RsbW is a serine/threonine protein kinase, and the version targeted here came from Stella.

Target sequence: MPARTIRISKSLEDLQSIAEFVETFCAEEGVADGAAFHLSLVVEEAASNVVRHAYAQGGTDGTLSMERSGDSVTVEIVDDGPAFDPLSVPPPDPNQPLMEREIGGLGVEMIRRMTDRQDYRRDAGRNRLTLVKQV

The site combined a helical surface, where hydrophobic side chains sat among charged ones, with a loop running from Leu98 to Gly104. Against it lay a helical minibinder of 92 residues.

Starting binder: GLVEQAEEVVEEARKVKAEVDANDSYTEFEKEFLYKRILGLAIVLAEKLVNKNMKEKAIELKEQLEEVMEPMIKKSPKVKSLFNELGEIINS

Modelled complex:
């Protein structure tokens, strides 16, 4: 099936459209509920990183793409913010709003736990995070 | 270490509950998002605790989170599914 793509909103309050996109993708592609919930959680966390870091620091364009090929789902998240590897451990900031707060790099560990491959690259002024989950 | 991280997750869960209970402007999606993320983090920690032969601490983590988020566990299939996964990891 061809990849499906959605723009990541500049506000965390609009993450519901991302969650609905993931649910629709998983339903259409026949992804079982357990894997679908893991994908939803991981994609929402990764998309929130674009809002928290890329858009907050001058980025203007973030996209999420999902594609199933056989028994693999590939997620790509691309933004035009400053170079930022979302697989790195962010510093704690207890003053962040609840929707933006990090707990000691545990978000990265969650992404690694719930997907099978993770890759980050910086290319042509864009950050590209690729996540692969066997479903 | 792991025990301190588990305490931080529980403390964050309690802050989430206090704030969403006190503030009617949180949507059901936002509440679900906050609690799902806490459970995702708890799953990571529980697996590590069990692997380090600290199962009692993983049980304590689960019990403290259940106390905080019981209404959401009953209401949201996604929150319930993650909470059940947390229990399965501990009993693995």
């Amino acid at each position: 099936m061809p990849a499906r793509t959605i723009r990541i909103s500049k506000s965390l309050e609009d993450l519901q459209s991302i969650a609905e996109f993931v649910e629709t993708f998983c339903a259409e592609e026949g992804v079982a509920d357990g894997a679908a919930f893991h994908l939803s959680l991981v994609v929402e966390e990764a998309a929130s990183n674009v809002v928290r870091h890329a858009y907050a620091q001058g980025g203007t364009d973030g996209t999420l793409s999902m594609e199933r090929s056989g028994d693999s789902v590939t997620v790509e998240i691309v933004d035009d913010g400053p170079a930022f590897d979302p697989l790195s451990v962010p510093p704690p900031d207890p003053n962040q709003p609840l929707m933006e707060r990090e707990i000691g790099g545990l978000g990265v560990e969650m992404i690694r736990r719930m997907t099978d491959r993770q890759d980050y690259r910086r290319d042509a002024g864009r950050n590209r995070l690729t996540l692969v989950k066997q479903v | 270490g792991l025990v301190e991280q588990a305490e931080e997750v529980v403390e964050e869960a309690r802050k989430v509950k206090a704030e969403v209970d006190a503030n009617d402007s949180y949507t059901e999606f936002e509440k679900e998002f906050l609690y799902k993320r806490i459970l995702g983090l708890a799953i990571v920690l529980a697996e590590k605790l069990v692997n380090k032969n600290m199962k009692e601490k993983a049980i304590e983590l689960k019990e403290q989170l259940e106390e905080v988020m019981e209404p959401m566990i009953k209401k949201s299939p996604k929150v319930k599914s993650l909470f059940n996964e947390l229990g399965e990891i501990i009993n693995s």

All structures and binding changes here were computed, not measured. Each design was made from the best design so far and compared with it.

With glutamate 12 to leucine, lysine 15 to glutamate and phenylalanine 33 to tyrosine, predicted affinity went up. In the binder's first helix, Leu12 stayed against the target's Arg101 and Ile103, while Glu15 took over the salt bridge to Arg101. In the second helix, Tyr33 kept the old ring's contacts with target Leu15, Glu44 and Met99. An acid probably suited that arginine better than a lysine had, though no mutation could be credited alone. All three were carried forward.

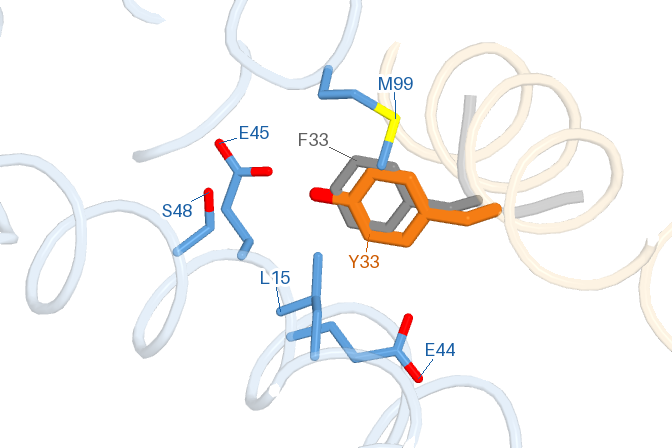
Phenylalanine 33 to tyrosine beside target Leu15, Glu44 and Met99, with the old side chain gray, the new one orange and target residues blue. In every panel, a dashed line is a polar contact in that particular model; only those that persist from model to model count as bonds in the text.

The design with leucine 34 to isoleucine, isoleucine 43 to phenylalanine and lysine 48 to proline bound far less favorably in the model. Along the binder's second helix, Ile34 lost the target's Leu98, Phe43 left Arg113 and Met114 for Phe37, and Pro48 gave up a salt bridge to Glu109. Proline also lacks the backbone hydrogen that helices rely on, which may have added to the cost.

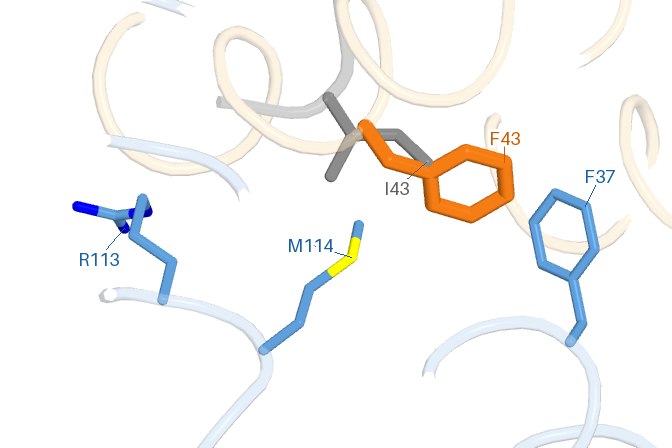
Isoleucine 43 to phenylalanine, with target Phe37, Arg113 and Met114.

Changing phenylalanine 29 to leucine gave a binder predicted to underperform the best design so far. The ring, early in the second helix, had covered the target's Leu15, Gln16 and Ala19, whereas leucine reached only Gln16. Hydrophobicity alone was apparently not enough for such a broad patch.

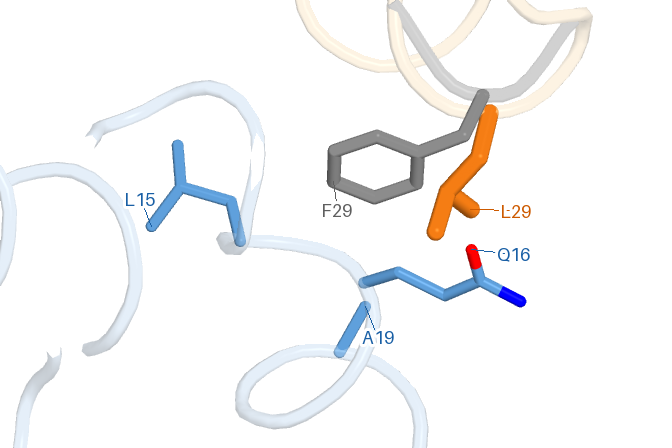
Phenylalanine 29 to leucine, with target Leu15, Gln16 and Ala19.

For glutamine 5 to histidine, arginine 37 to glutamine and lysine 78 to valine, the model flagged a large affinity loss. The binder's Arg37 had paired with target Glu45 and hydrogen bonded to the backbone of Arg101, and glutamine did neither. In the fourth helix, Val78 kept the target's Phe37 but lost a salt bridge to Glu23. Position 5 remained peripheral, making the missing positive charges the likelier cause.

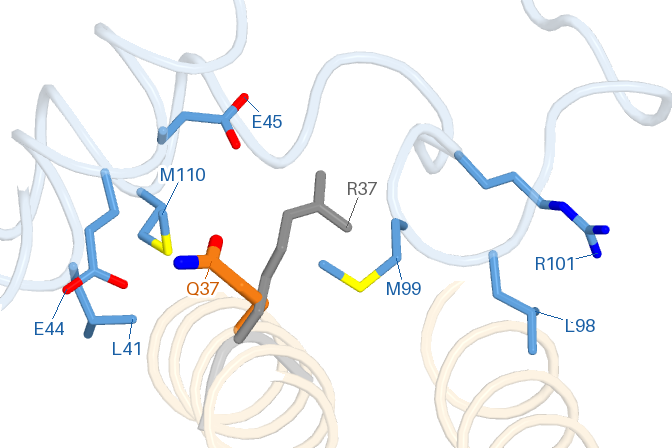
Arginine 37 to glutamine, with target residues including Glu44, Glu45 and Arg101.

On glutamate 85 to methionine, the computed verdict was much worse binding. This fourth-helix glutamate had made a hydrogen bond to the target's His38 and a salt bridge to Arg113. Methionine rested against Phe37 and His38, but that packing seemed a poor substitute for the polar interactions.

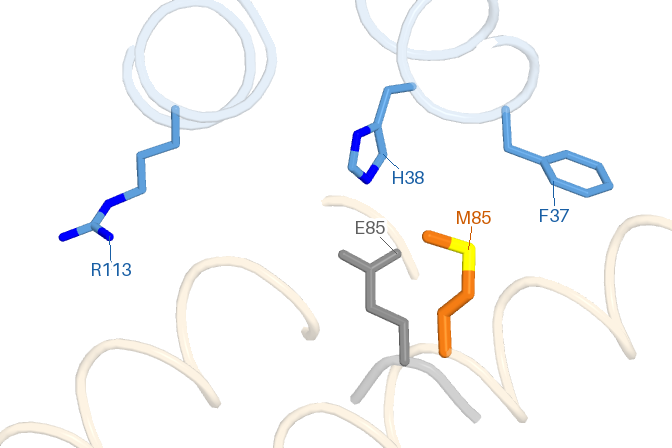
Glutamate 85 to methionine, with target Phe37, His38 and Arg113.

Together, glutamate 15 to tyrosine, valine 16 to methionine and lysine 48 to histidine badly impaired predicted binding. The binder's Tyr15 and Met16 both still met target Leu98, but the salt bridge to Arg101 went, and His48 offered Glu109 only a hydrogen bond in place of an ion pair. Either the bulk beside the loop or the loss of charge at 48 could have mattered.

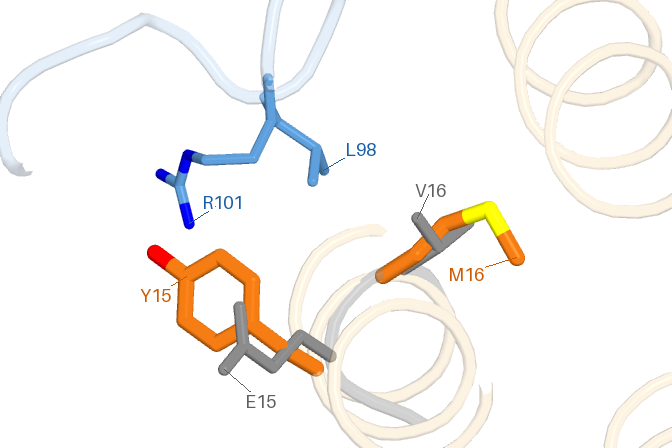
Glutamate 15 to tyrosine and valine 16 to methionine, with target Leu98 and Arg101.

Under glutamine 5 to glutamate, arginine 37 to leucine and isoleucine 43 to leucine, predicted affinity fell sharply. The binder shifted on the target. Its Leu37 lay against target Met110 without arginine's polar links, Leu43 kept only Met114, and Leu12 slid from Arg101 and Ile103 to Leu106. A new salt bridge from binder Glu5 to target Arg113 evidently did not compensate.

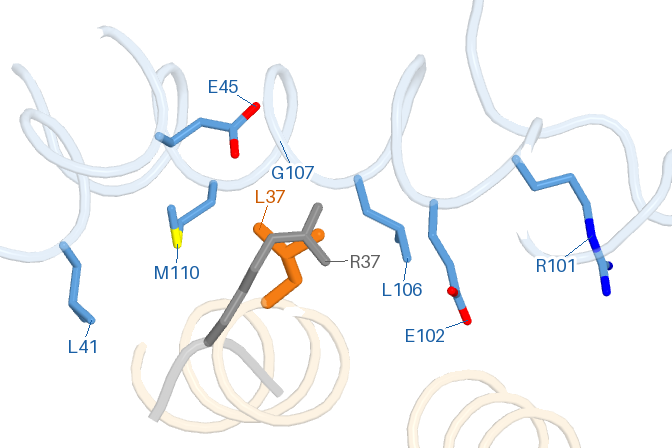
Arginine 37 to leucine, with target residues including Glu45, Arg101 and Met110.

In the modelled complex, the design with tyrosine 26 to glutamine, glutamate 30 to aspartate and leucine 41 to alanine bound much less favorably. The binder's loop residue 26 lost its faint contact with target Leu98, Asp30 settled against Met99, and Ala41 still met Leu106. These contacts explained little, although alanine may have left a hollow where leucine had been.

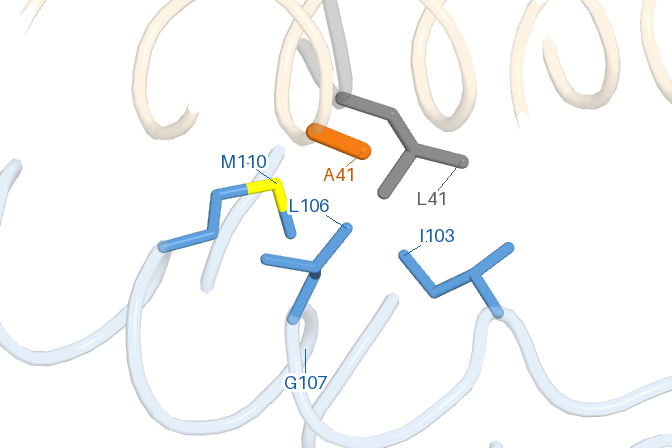
Leucine 41 to alanine, with target Ile103, Leu106 and Met110.

With arginine 37 to phenylalanine alone, the binder was predicted to fall far short of the best design so far. The ring lay against the target's Glu45 and Met110, but could neither balance the acid's charge nor hydrogen bond to the Arg101 backbone. Like the glutamine and leucine designs, this suggested that the position needed arginine's long reach and charged tip.

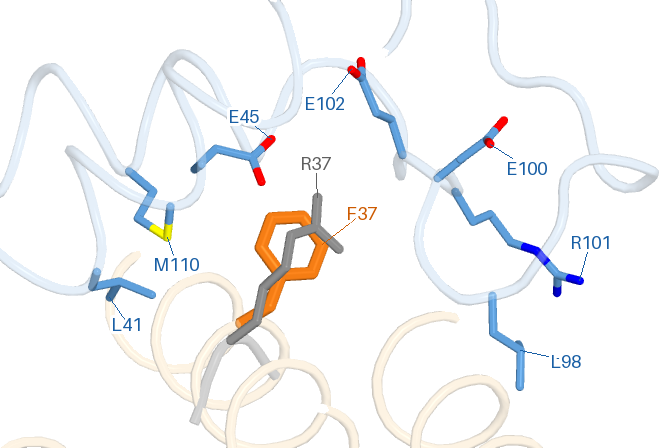
Arginine 37 to phenylalanine, with target residues including Glu45, Arg101 and Met110.

Glutamate 30 to asparagine, valine 44 to lysine and lysine 78 to arginine were flagged for a large predicted loss. The model could not place this binder reliably, so its contacts were unknown. Its Val44 had nestled among the target's Glu109, Met110 and Arg113, where a long, charged side chain may have fitted poorly.

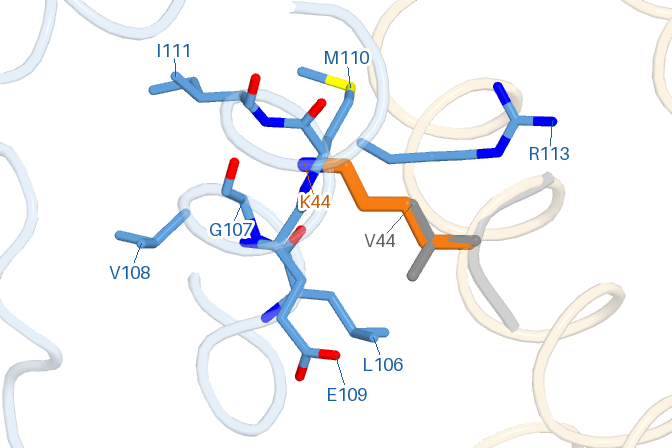
Valine 44 to lysine, laid onto the earlier design's pose, near target Glu109, Met110 and Arg113.

For valine 16 to arginine, lysine 78 to phenylalanine and serine 81 to isoleucine, the computed verdict was worse binding. The binder's Arg16 gained hydrogen bonds to the backbone of target Leu98 and Met99, and Phe78 and Ile81 both met Phe37. However, the salt bridge to target Glu23 disappeared, as did the hydrogen bond from binder Lys36 to target Ser40. The losses apparently outweighed the gains.

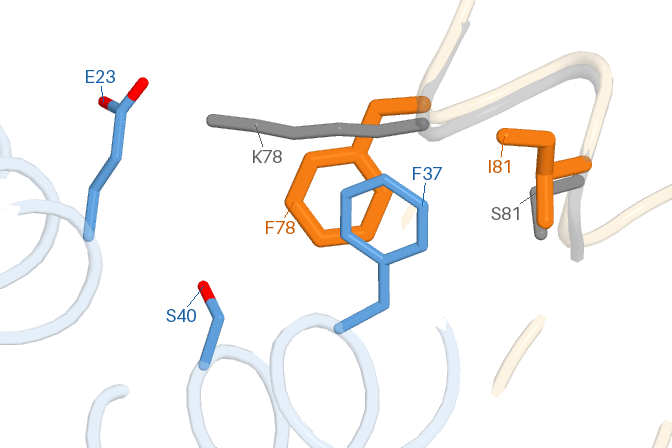
Lysine 78 to phenylalanine and serine 81 to isoleucine, with target Glu23, Phe37 and Ser40.

Leucine 34 to methionine improved predicted binding. Both side chains reached from the second helix to the target's Leu98 and Met99, and the only new contact was elsewhere, between binder Gln5 and target Ile103. Flexible, unbranched methionine may have followed the loop's shape better than leucine or the isoleucine tried earlier. This became the best design so far.

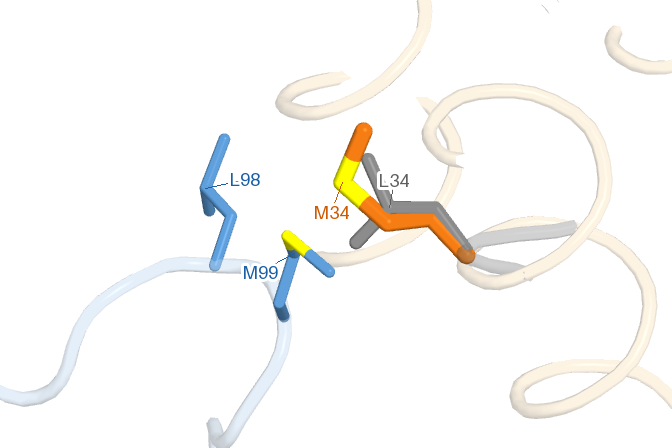
Leucine 34 to methionine, with target Leu98 and Met99.

Under glutamate 15 to threonine, predicted affinity held about steady. Threonine touched the target's Leu98 and gave up the salt bridge to Arg101, so that bridge looked dispensable, and its loss was probably not what had hurt the Tyr15 design. The binder kept its glutamate.

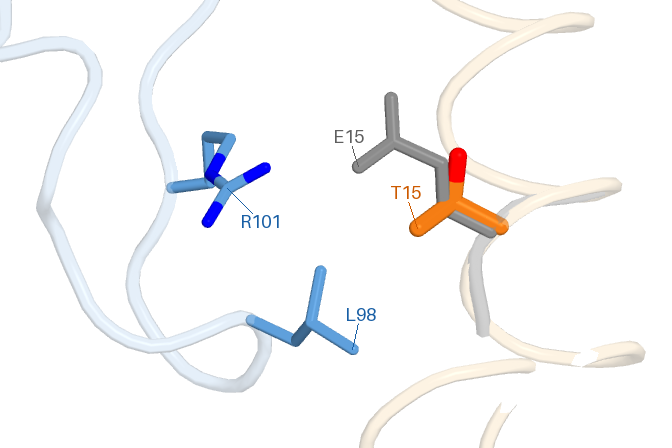
Glutamate 15 to threonine, with target Leu98 and Arg101.

The design with glutamine 5 to asparagine, isoleucine 43 to leucine and lysine 78 to aspartate bound far less favorably in the model. The binder's Asn5 only grazed target Ile103, and Leu43 drew back from Arg113 and Met114. Asp78 put a negative charge where lysine had paired with target Glu23, and binder Lys36 lost its links to target Ser40 and Glu44. The damage may have been spread across several patches.

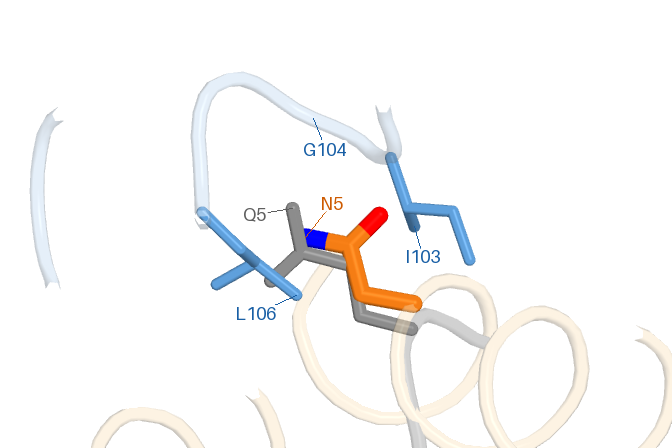
Glutamine 5 to asparagine, with target Ile103, Gly104 and Leu106.

With glutamate 47 to alanine, the binder was predicted to perform much like the best design so far. This second-helix position lost its salt bridge to the target's Arg113, and so did binder Glu85. Those ion pairs seemed to add little, perhaps because water could replace them. The mutation was not kept.

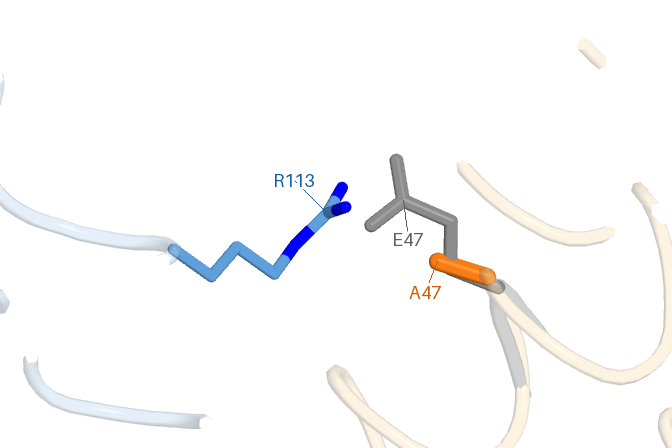
Glutamate 47 to alanine, with target Arg113.

For phenylalanine 29 to glutamate, tyrosine 33 to leucine and valine 44 to leucine, the model flagged a steep drop in affinity. The binder's Glu29 left target Leu15 and Ala19 and merely brushed Gln16, while Leu33 no longer reached Glu44. Leu44 kept valine's partners and added Arg113. Losing both rings was a plausible cause, given the earlier result at position 29.

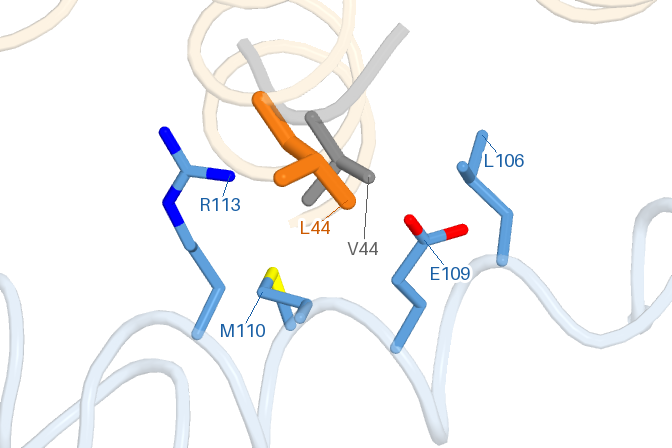
Valine 44 to leucine, with target Leu106, Glu109, Met110 and Arg113.

On glutamate 85 to lysine, the computed verdict was far worse binding. Lysine lay against the target's Phe37, with no link to His38 or Arg113. Since the Arg113 bridge had just looked expendable, the lost His38 hydrogen bond was a likelier cause, as with methionine, perhaps compounded by the reversed charge.

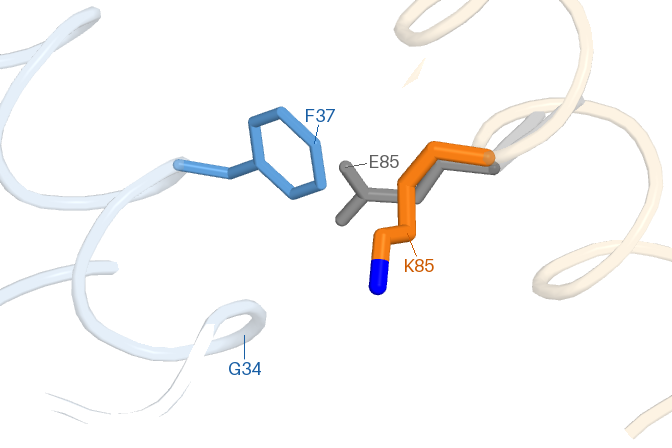
Glutamate 85 to lysine, with the old binder laid onto the new pose, beside target Gly34 and Phe37.

Combining glutamine 5 to tyrosine, lysine 78 to aspartate and glutamate 85 to glutamine greatly weakened predicted binding. The binder's Tyr5 met target Ile103 and Gly104, and Gln85 preserved the His38 hydrogen bond, though without a charge. As in the earlier Asp78 design, the Glu23 pairing vanished and binder Lys36 lost target Ser40 and Glu44. That repetition cast suspicion on the aspartate without isolating it.

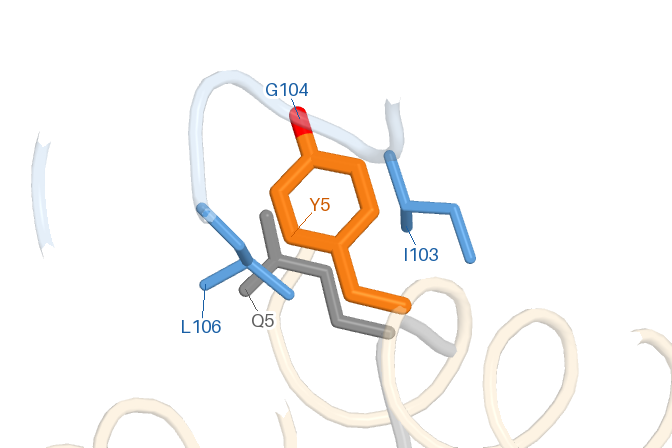
Glutamine 5 to tyrosine, with target Ile103, Gly104 and Leu106.

Under lysine 36 to asparagine, valine 44 to histidine and lysine 78 to glutamate, predicted affinity dropped steeply. No trustworthy binding arrangement emerged. The mutations removed the binder lysines that had paired with target Glu44 and Glu23 and put a polar ring where valine had met Leu106 and Met110, so any of them could have contributed.

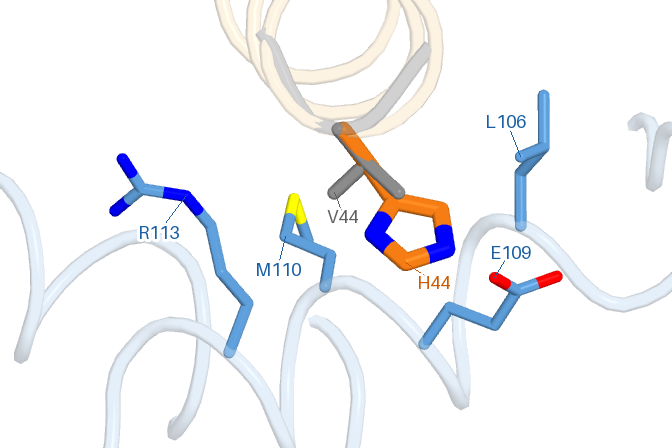
Valine 44 to histidine, laid onto the earlier design's pose, near target Leu106, Glu109, Met110 and Arg113.

The best design overall carried Leu12, Glu15, Tyr33 and Met34. It was predicted to bind far better than the starting binder, with a confidently modelled interface.

Final binder: GLVEQAEEVVELAREVKAEVDANDSYTEFEKEYMYKRILGLAIVLAEKLVNKNMKEKAIELKEQLEEVMEPMIKKSPKVKSLFNELGEIINS

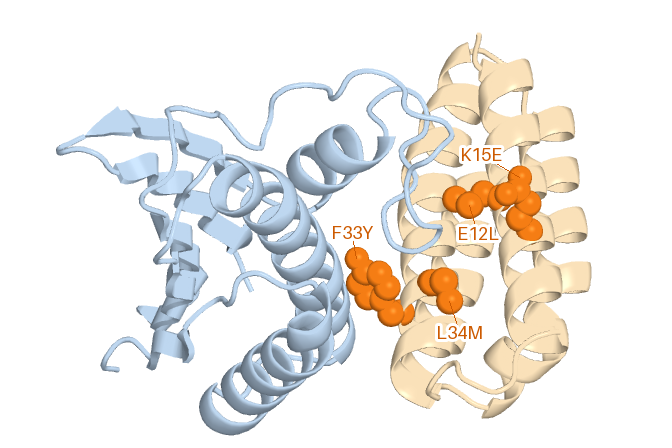
The final complex, with the target pale blue, the binder pale orange and side chains that differ from the start as orange spheres.

For this target, the predictions favored a binder with arginine at 37 to reach the target's Glu45, Glu102 and Arg101 backbone, and glutamate at 85 to meet His38. They also favored phenylalanine at 29 over the target's Leu15 and Ala19, and methionine at 34 against Leu98 and Met99. Single mutations supported each of these choices.

Less directly, the predictions favored binder lysines at 36, 48 and 78, facing target Glu44, Glu109 and Glu23, and an aromatic ring at 33. Aliphatic side chains at binder positions 12, 41, 43 and 44 suited the target's stretch from Ile103 to Met114. Binder positions 15 and 47 each tolerated a small neutral residue. The changes to avoid were trading the charges at 37 or 85 for hydrophobic bulk and removing the ring at 29, and probably also placing an acid at 78 or a large polar residue at 44.